Q: The target is a RidA family protein from Cytophagales, possibly a single domain of it, with this sequence: MKPITLIIFLACLYGSAEAQIKKEYVNPGPGYTHAVVVTSGKTKTIYISGQVGEGEDLETQIRSSFMNLKKQLSDAGAQFSDVVKMNTYIVRYKESDLDIFRSVRKEILGEKDMPANTLVGVYSLYKDEYLVEMEAVAVINTK

The starting binder is a 112-residue nanobody: EVQLVESGGGLVQAGGSLRLSCVASGIILSGRMMAWYRQPPGNERDWVATILDDVGAYADSVKGRFTVSRDNAKNTLYLQMNSLEPEDTATYYCWDIKDNIWGQGTLVTVSS

Structure prediction before any mutation:
């Protein structure tokens, strides 16, 4: 193998690595993945599937849903401060639910650097017992 | 049959520490979301902390002072309570959120 061939091969490896899209599937489930991590260059974008919560009332389910979200972020190498977008879906939303949601969110996330947020009401989620579902997108640097 | 048994409560002076335990039987704690609640005398149960695997969250009133943890080998949930204040006086309960099962509680009294 000539020295020129080796130099070209090394240059191609370094040059092409920045253009690659890599997907990692964290905590796969039946018909979905809890977190899909997309690496492009020095950036990882983490898409978190909607997280429902357990409990008998809305406040408990919101806290449970946030805990599930925190777990999926952690398993994907991220934390709440890395979240840039959240979507929250509350079954039969009423205005008084906003205070409950904001109170629990403050307890879990604090008040600094809030992500872009959407909160909307829906008729139902995939099971009647679920009152809330939250999905998120996080962005981190590669190490 | 699922059972949760709290222990480790007692009388402690303000500024002191206690470690509560919740031993589970009939379920495996690994992968299960568990919570600590407390009921001050004459009041309703208040959320204290929730744990799922290695991630925890805390009520504002206990952040920085309390730590929830688990030992999966002992199937036991813990609540480490530091810098205790008289306002922490309550019966403390562990809760299996999924099955809606509560322990019997352990009383913590913090004296000034």
């Amino acid at each position: 193998m000539k020295p020129i061939t080796l130099i070209i091969f090394l240059a191609c490896l370094y040059g092409s690595a920045e253009a690659q899209i890599k997907k990692e599937y964290v905590n796969p489930g039946p018909g979905y993945t809890h977190a899909v991590v997309v690496t492009s260059g020095k950036t990882k974008t983490i898409y978190i599937s909607g997280q429902v919560g357990e409990g008998e009332d809305l406040e408990t389910q919101i806290r449970s849903s946030f805990m599930n979200l925190k777990k999926q972020l952690s398993d994907a190498g991220a934390q709440f401060s890395d979240v840039v977008k959240m979507n929250t879906y509350i079954v039969r939303y009423k205005e008084s639910d906003l205070d409950i949601f904001r109170s629990v969110r403050k307890e879990i996330l604090g008040e600094k650097d809030m992500p872009a947020n959407t909160l909307v009401g829906v008729y139902s989620l995939y099971k009647d017992e679920y009152l809330v579902e939250m999905e998120a997108v996080a962005v981190i640097n590669t190490k | 049959e699922v059972q949760l048994v709290e222990s480790g409560g007692g009388l402690v002076q303000a500024g002191g520490s206690l470690r509560l335990s919740c031993v589970a039987s009939g379920i495996i704690l690994s992968g299960r979301m568990m919570a600590w609640y407390r009921q001050p005398p004459g009041n309703e149960r208040d959320w204290v902390a929730t744990i799922l695997d290695d991630v925890g969250a805390y009520a504002d009133s206990v952040k920085g002072r309390f730590t929830v943890s688990r030992d999966n080998a002992k199937n036991t949930l813990y609540l480490q309570m530091n810098s205790l204040e008289p306002e922490d006086t309550a019966t403390y309960y562990c809760w299996d959120i999924k099955d809606n099962i509560w322990g019997q509680g352990t009383l913590v009294t913090v004296s000034s």

Where does it sit?

A: Mostly on a helical face of the target formed by Thr60, Arg63, Ser64, Met67, Asn68, Lys70, Lys71, Ser74, Asp75 and Glu107, beside a loop carrying Glu54, Gly55 and Glu56. Nanobody residues are numbered sequentially along the chain. All structures and binding effects here are computed predictions, with no experimental measurements behind them.

Q: With the starting design as the current lead, what does p.Val55Glu do?

A: The mutant ranks far lower. In CDR2, Val55 rests against the target's Lys70 and Lys71, whereas the glutamate version cannot be placed reliably. An acid might seem to suit lysines, but their long hydrocarbon stems probably favor a compact, nonpolar neighbor here.

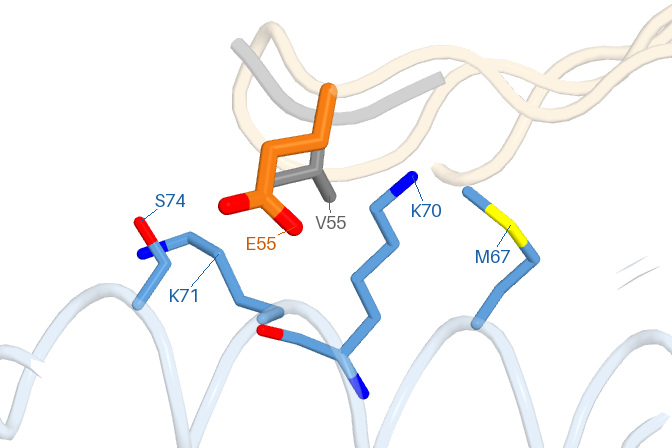
p.Val55Glu overlaid on the lead's pose near target Lys70 and Lys71, with the old side chain gray, the new one orange and target residues blue. Throughout, dashed lines are the polar contacts of just the one model drawn; only those that persist from model to model count as bonds in the text.

Q: What about p.Met33Val, in CDR1?

A: It is expected to be a much weaker binder. Met33 lies against the target's Ser64 and Met67, and with valine the binding mode becomes uncertain. A short, branched side chain may lack the reach to cover that surface.

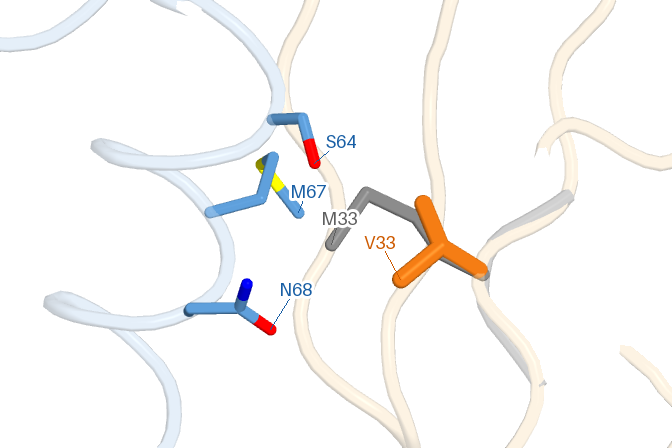
p.Met33Val overlaid on the lead's pose, with target Ser64, Met67 and Asn68.

Q: How does p.Lys98Leu fare?

A: The predicted effect is strongly negative. Lys98 in CDR3 contacts the target's Glu54, and no dependable complex emerges with leucine. Although the lysine forms no modelled salt bridge, its positive charge plausibly suits this acidic loop.

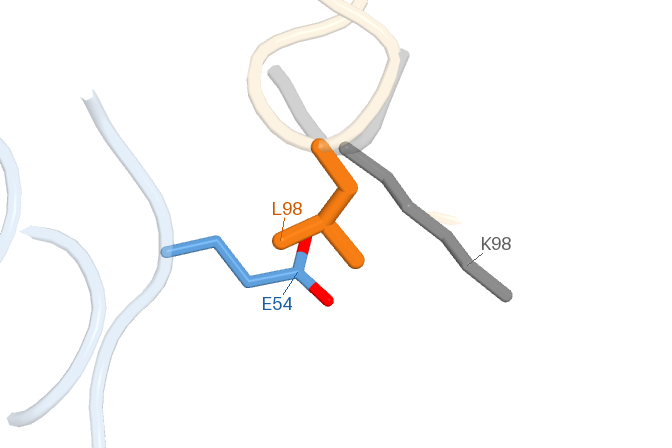
p.Lys98Leu overlaid on the lead's pose, with target Glu54.

Q: And p.Asp53Ser?

A: That is expected to reduce affinity sharply. Asp53 in CDR2 leans on the target's Lys71 and forms a salt bridge with it. Serine cannot supply the opposite charge, which may be why the mutant has no convincing placement.

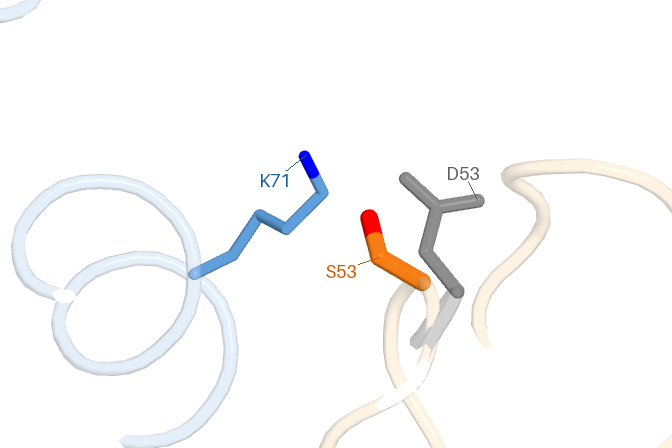
p.Asp53Ser overlaid on the lead's pose, with target Lys71.

Q: What happens with p.Thr50Lys?

A: It ranks far below the lead. Thr50 in CDR2 sits against the target's Met67, while the lysine mutant finds no trustworthy fit. A long, charged side chain probably crowds this nonpolar spot and is costly to bury.

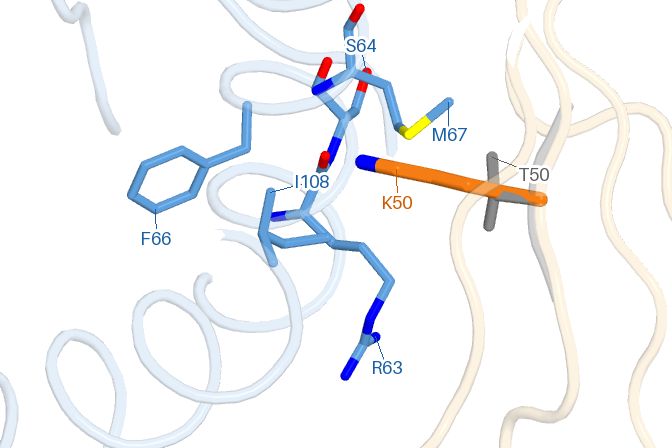
p.Thr50Lys overlaid on the lead's pose, with target Arg63, Phe66, Met67 and Ile108.

Q: Does p.Ile97Asn change anything?

A: Its predicted effect is large and negative. Ile97 in CDR3 nestles against the target's Glu54, and asparagine leaves the complex poorly defined. Even beside an acidic residue, a hydrophobic side chain seems useful, perhaps by covering the glutamate's carbon stem.

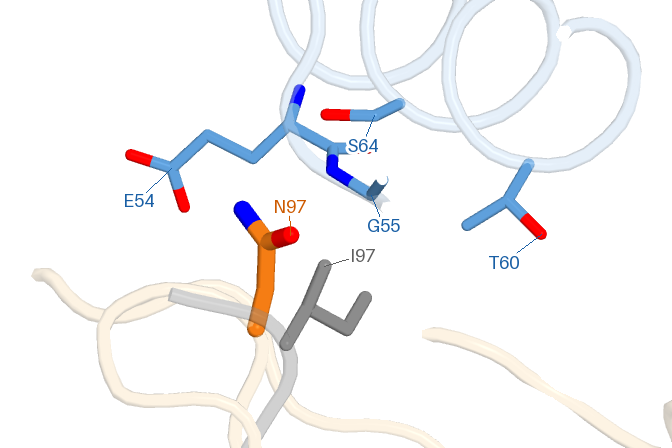
p.Ile97Asn overlaid on the lead's pose, with target Glu54, Gly55, Thr60 and Ser64.

Q: What is the prediction for p.Leu52Gln?

A: A much weaker binder is expected. Leu52 in CDR2 touches the target's Met67, Asn68 and Lys71, but with glutamine no reliable arrangement appears. The polar amide probably substitutes poorly for leucine's shape and nonpolar surface.

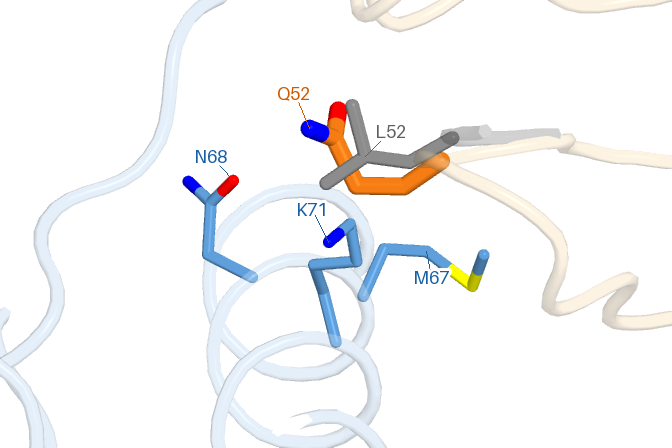
p.Leu52Gln overlaid on the lead's pose, with target Met67, Asn68 and Lys71.

Q: Where does p.Tyr58Phe land?

A: It ranks higher and becomes the current lead. This CDR2 position only grazes the target's Glu107, with or without the hydroxyl. Elsewhere, the binder's Leu52 loses contact with Met67, its Asp53 loses the Lys71 salt bridge, and its Asp54 approaches the similarly charged Asp75. These contacts do not explain the gain.

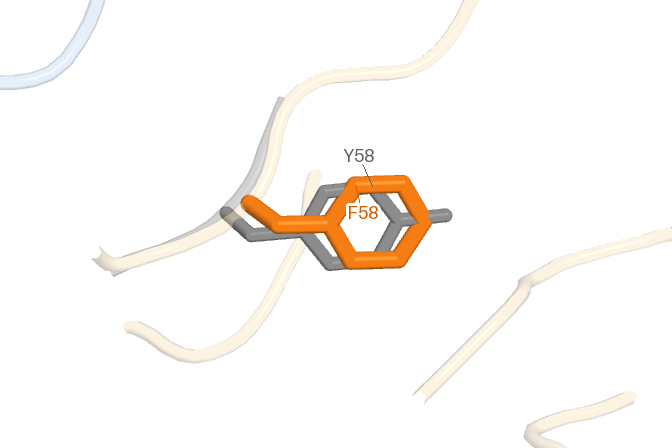
p.Tyr58Phe, with no target residue near enough to be drawn.

Q: What does p.Leu52Ile + p.Asn100Asp do to that lead?

A: The pair is expected to reduce affinity greatly. In the lead, Leu52 meets the target's Lys71, and Asn100 in CDR3 touches and hydrogen-bonds to its Glu56. The mutant's placement is uncertain. Aspartate could repel Glu56, and isoleucine's branching could fit poorly, but the two effects cannot be separated.

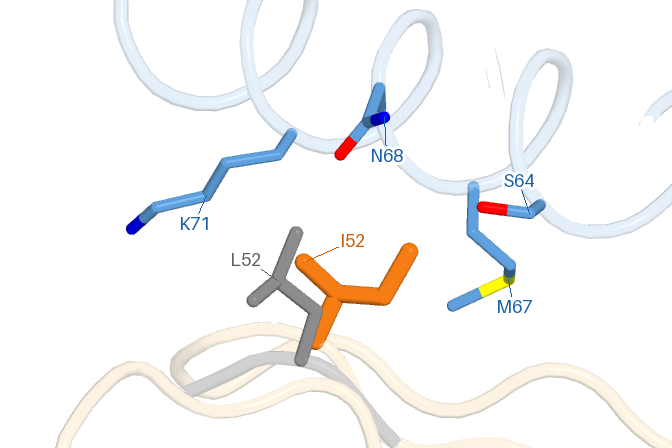
p.Leu52Ile overlaid on the lead's pose, with target Ser64, Met67, Asn68 and Lys71.

Q: How about p.Trp95Pro?

A: This mutant ranks much lower. Trp95, at the base of CDR3, rests on the target's Thr60, and proline yields no credible complex. Proline restricts the backbone and cannot donate a backbone hydrogen bond, so it may distort the loop's foundation.

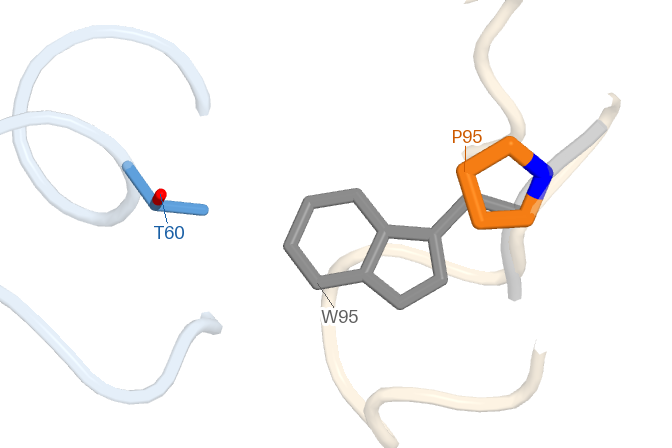
p.Trp95Pro overlaid on the lead's pose, with target Thr60.

Q: What comes of p.Gly56Thr?

A: It is expected to enhance affinity, and the current lead now carries it alongside p.Tyr58Phe. Both glycine and threonine hydrogen-bond through their backbone to the target's Lys70, and the binder's Asp53 regains its salt bridge with Lys71. Threonine is less flexible and may steady CDR2.

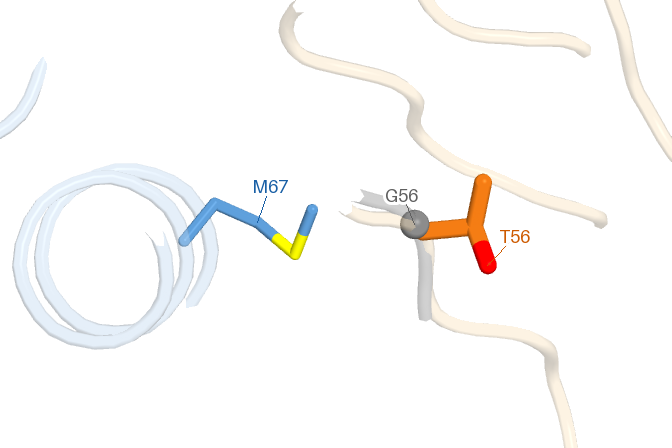
p.Gly56Thr, with target Met67.

Q: And p.Met33Gln + p.Asn100Ser?

A: The pair ranks about level with the lead, which stays unchanged. Gln33 keeps methionine's contacts with the target's Ser64 and Met67, adding hydrogen bonds to Ser64, including its backbone, and to Asn68. Ser100 hydrogen-bonds to Glu56, which Asn100 only brushes in this lead. The new bonds may merely repay the cost of shedding water, or the mutations may offset each other.

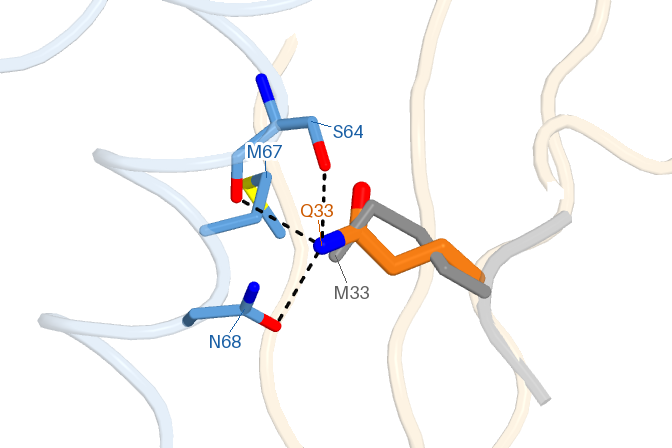
p.Met33Gln, with target Ser64, Met67 and Asn68.

Q: What is expected of p.Asp54Gly + p.Lys98Val?

A: A far weaker binder. The lead's Asp54, in CDR2, forms a salt bridge with the target's Lys71 despite lying near Asp75, and its Lys98 lightly touches Glu54. Neither replacement keeps a consistent contact. Losing these charges may outweigh any relief from repulsion, though neither mutation can be singled out.

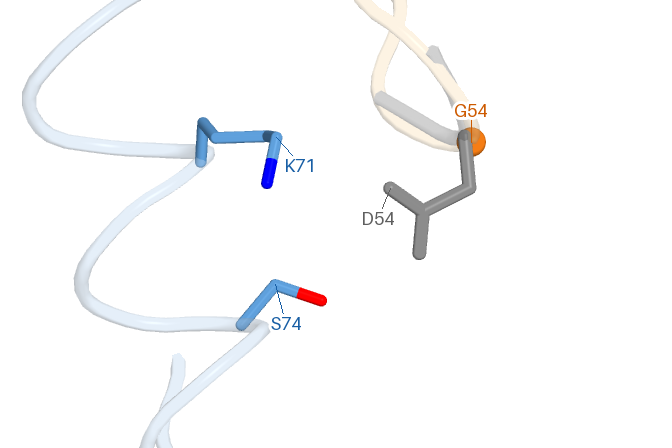
p.Asp54Gly, with target Lys71 and Ser74.

Q: How does p.Trp95Leu + p.Asn100Thr compare?

A: The predicted effect is positive, and both mutations join the current lead. Leu95 gives up tryptophan's contact with the target's Thr60, while Thr100 settles against Glu56, which asparagine hardly reaches. That closer fit may help, but the credit belongs to the pair. The Thr60 contact appears dispensable, suggesting that proline's earlier problem lies in the backbone.

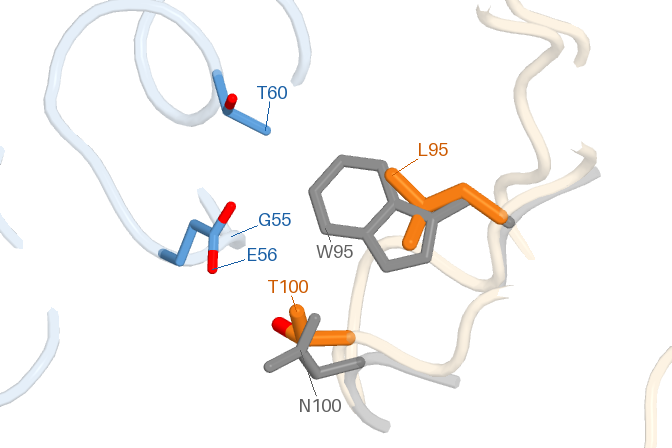
p.Trp95Leu + p.Asn100Thr, with target Gly55, Glu56 and Thr60.

Q: What about p.Ala57Ser?

A: It ranks lower, so the lead stands. Ala57 in CDR2 sits against the target's Met67, whereas serine only skims Met67 and Ile108. The binder's Leu52 and Val55 gain contact with Met67, and its Asp60 gains a backbone hydrogen bond to Glu107, apparently without compensating. A hydroxyl probably suits this nonpolar spot less well than a plain methyl.

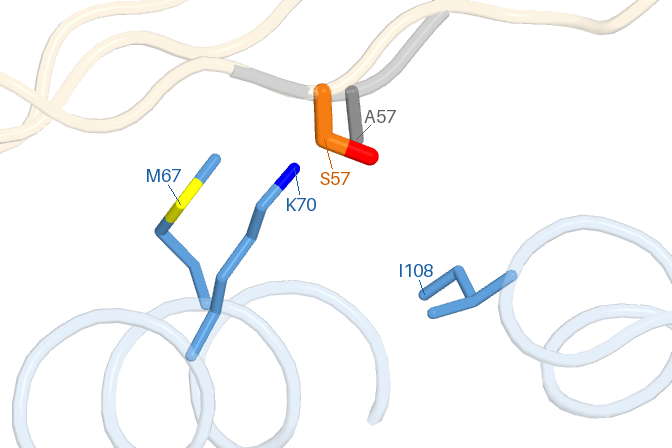
p.Ala57Ser, with target Met67, Lys70 and Ile108.

Q: Which design is best overall?

A: The one carrying p.Gly56Thr + p.Tyr58Phe + p.Trp95Leu + p.Asn100Thr. It ranks far higher than the start, with a confidently predicted interface, and its sequence is: EVQLVESGGGLVQAGGSLRLSCVASGIILSGRMMAWYRQPPGNERDWVATILDDVTAFADSVKGRFTVSRDNAKNTLYLQMNSLEPEDTATYYCLDIKDTIWGQGTLVTVSS

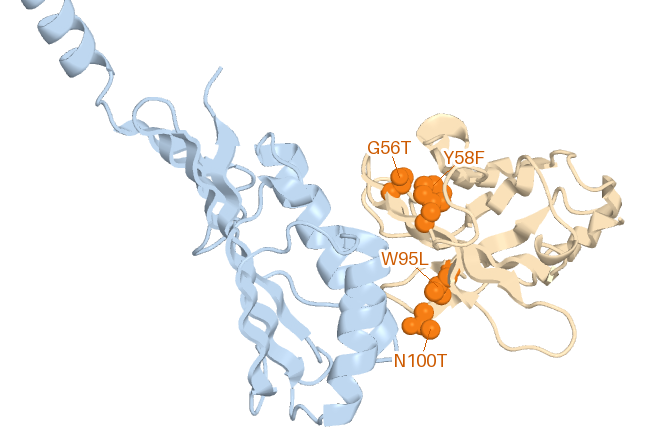
The final complex, with the target pale blue, the binder pale orange and side chains that differ from the start as orange spheres.

Q: What does this target want from a binder?

A: The predictions favor close, largely nonpolar cover for the target's Met67, supplied by Met33, Thr50 and Ala57. Position 33 seems to need length, since glutamine is tolerated in a paired mutant. Around the target's Lys70 and Lys71, they favor hydrophobic Leu52 and Val55, acidic Asp53 and Asp54, and threonine at 56, whose backbone bonds to Lys70. Phenylalanine is preferred to tyrosine at 58.

Along the target's acidic loop, they favor Ile97 and Lys98 against Glu54, and Thr100 against Glu56 in combination with Leu95. In the framework, Trp47 contacts the target's Arg63 and Glu107, and Lys63 bonds to the Glu107 backbone, though neither is varied here.

They disfavor new charges at 50 or 55, polar replacements at 52, 57 or 97, valine at 33, proline at 95, and removal of the charge at 53 or 98. Extra hydrogen bonds alone do not guarantee stronger predicted binding.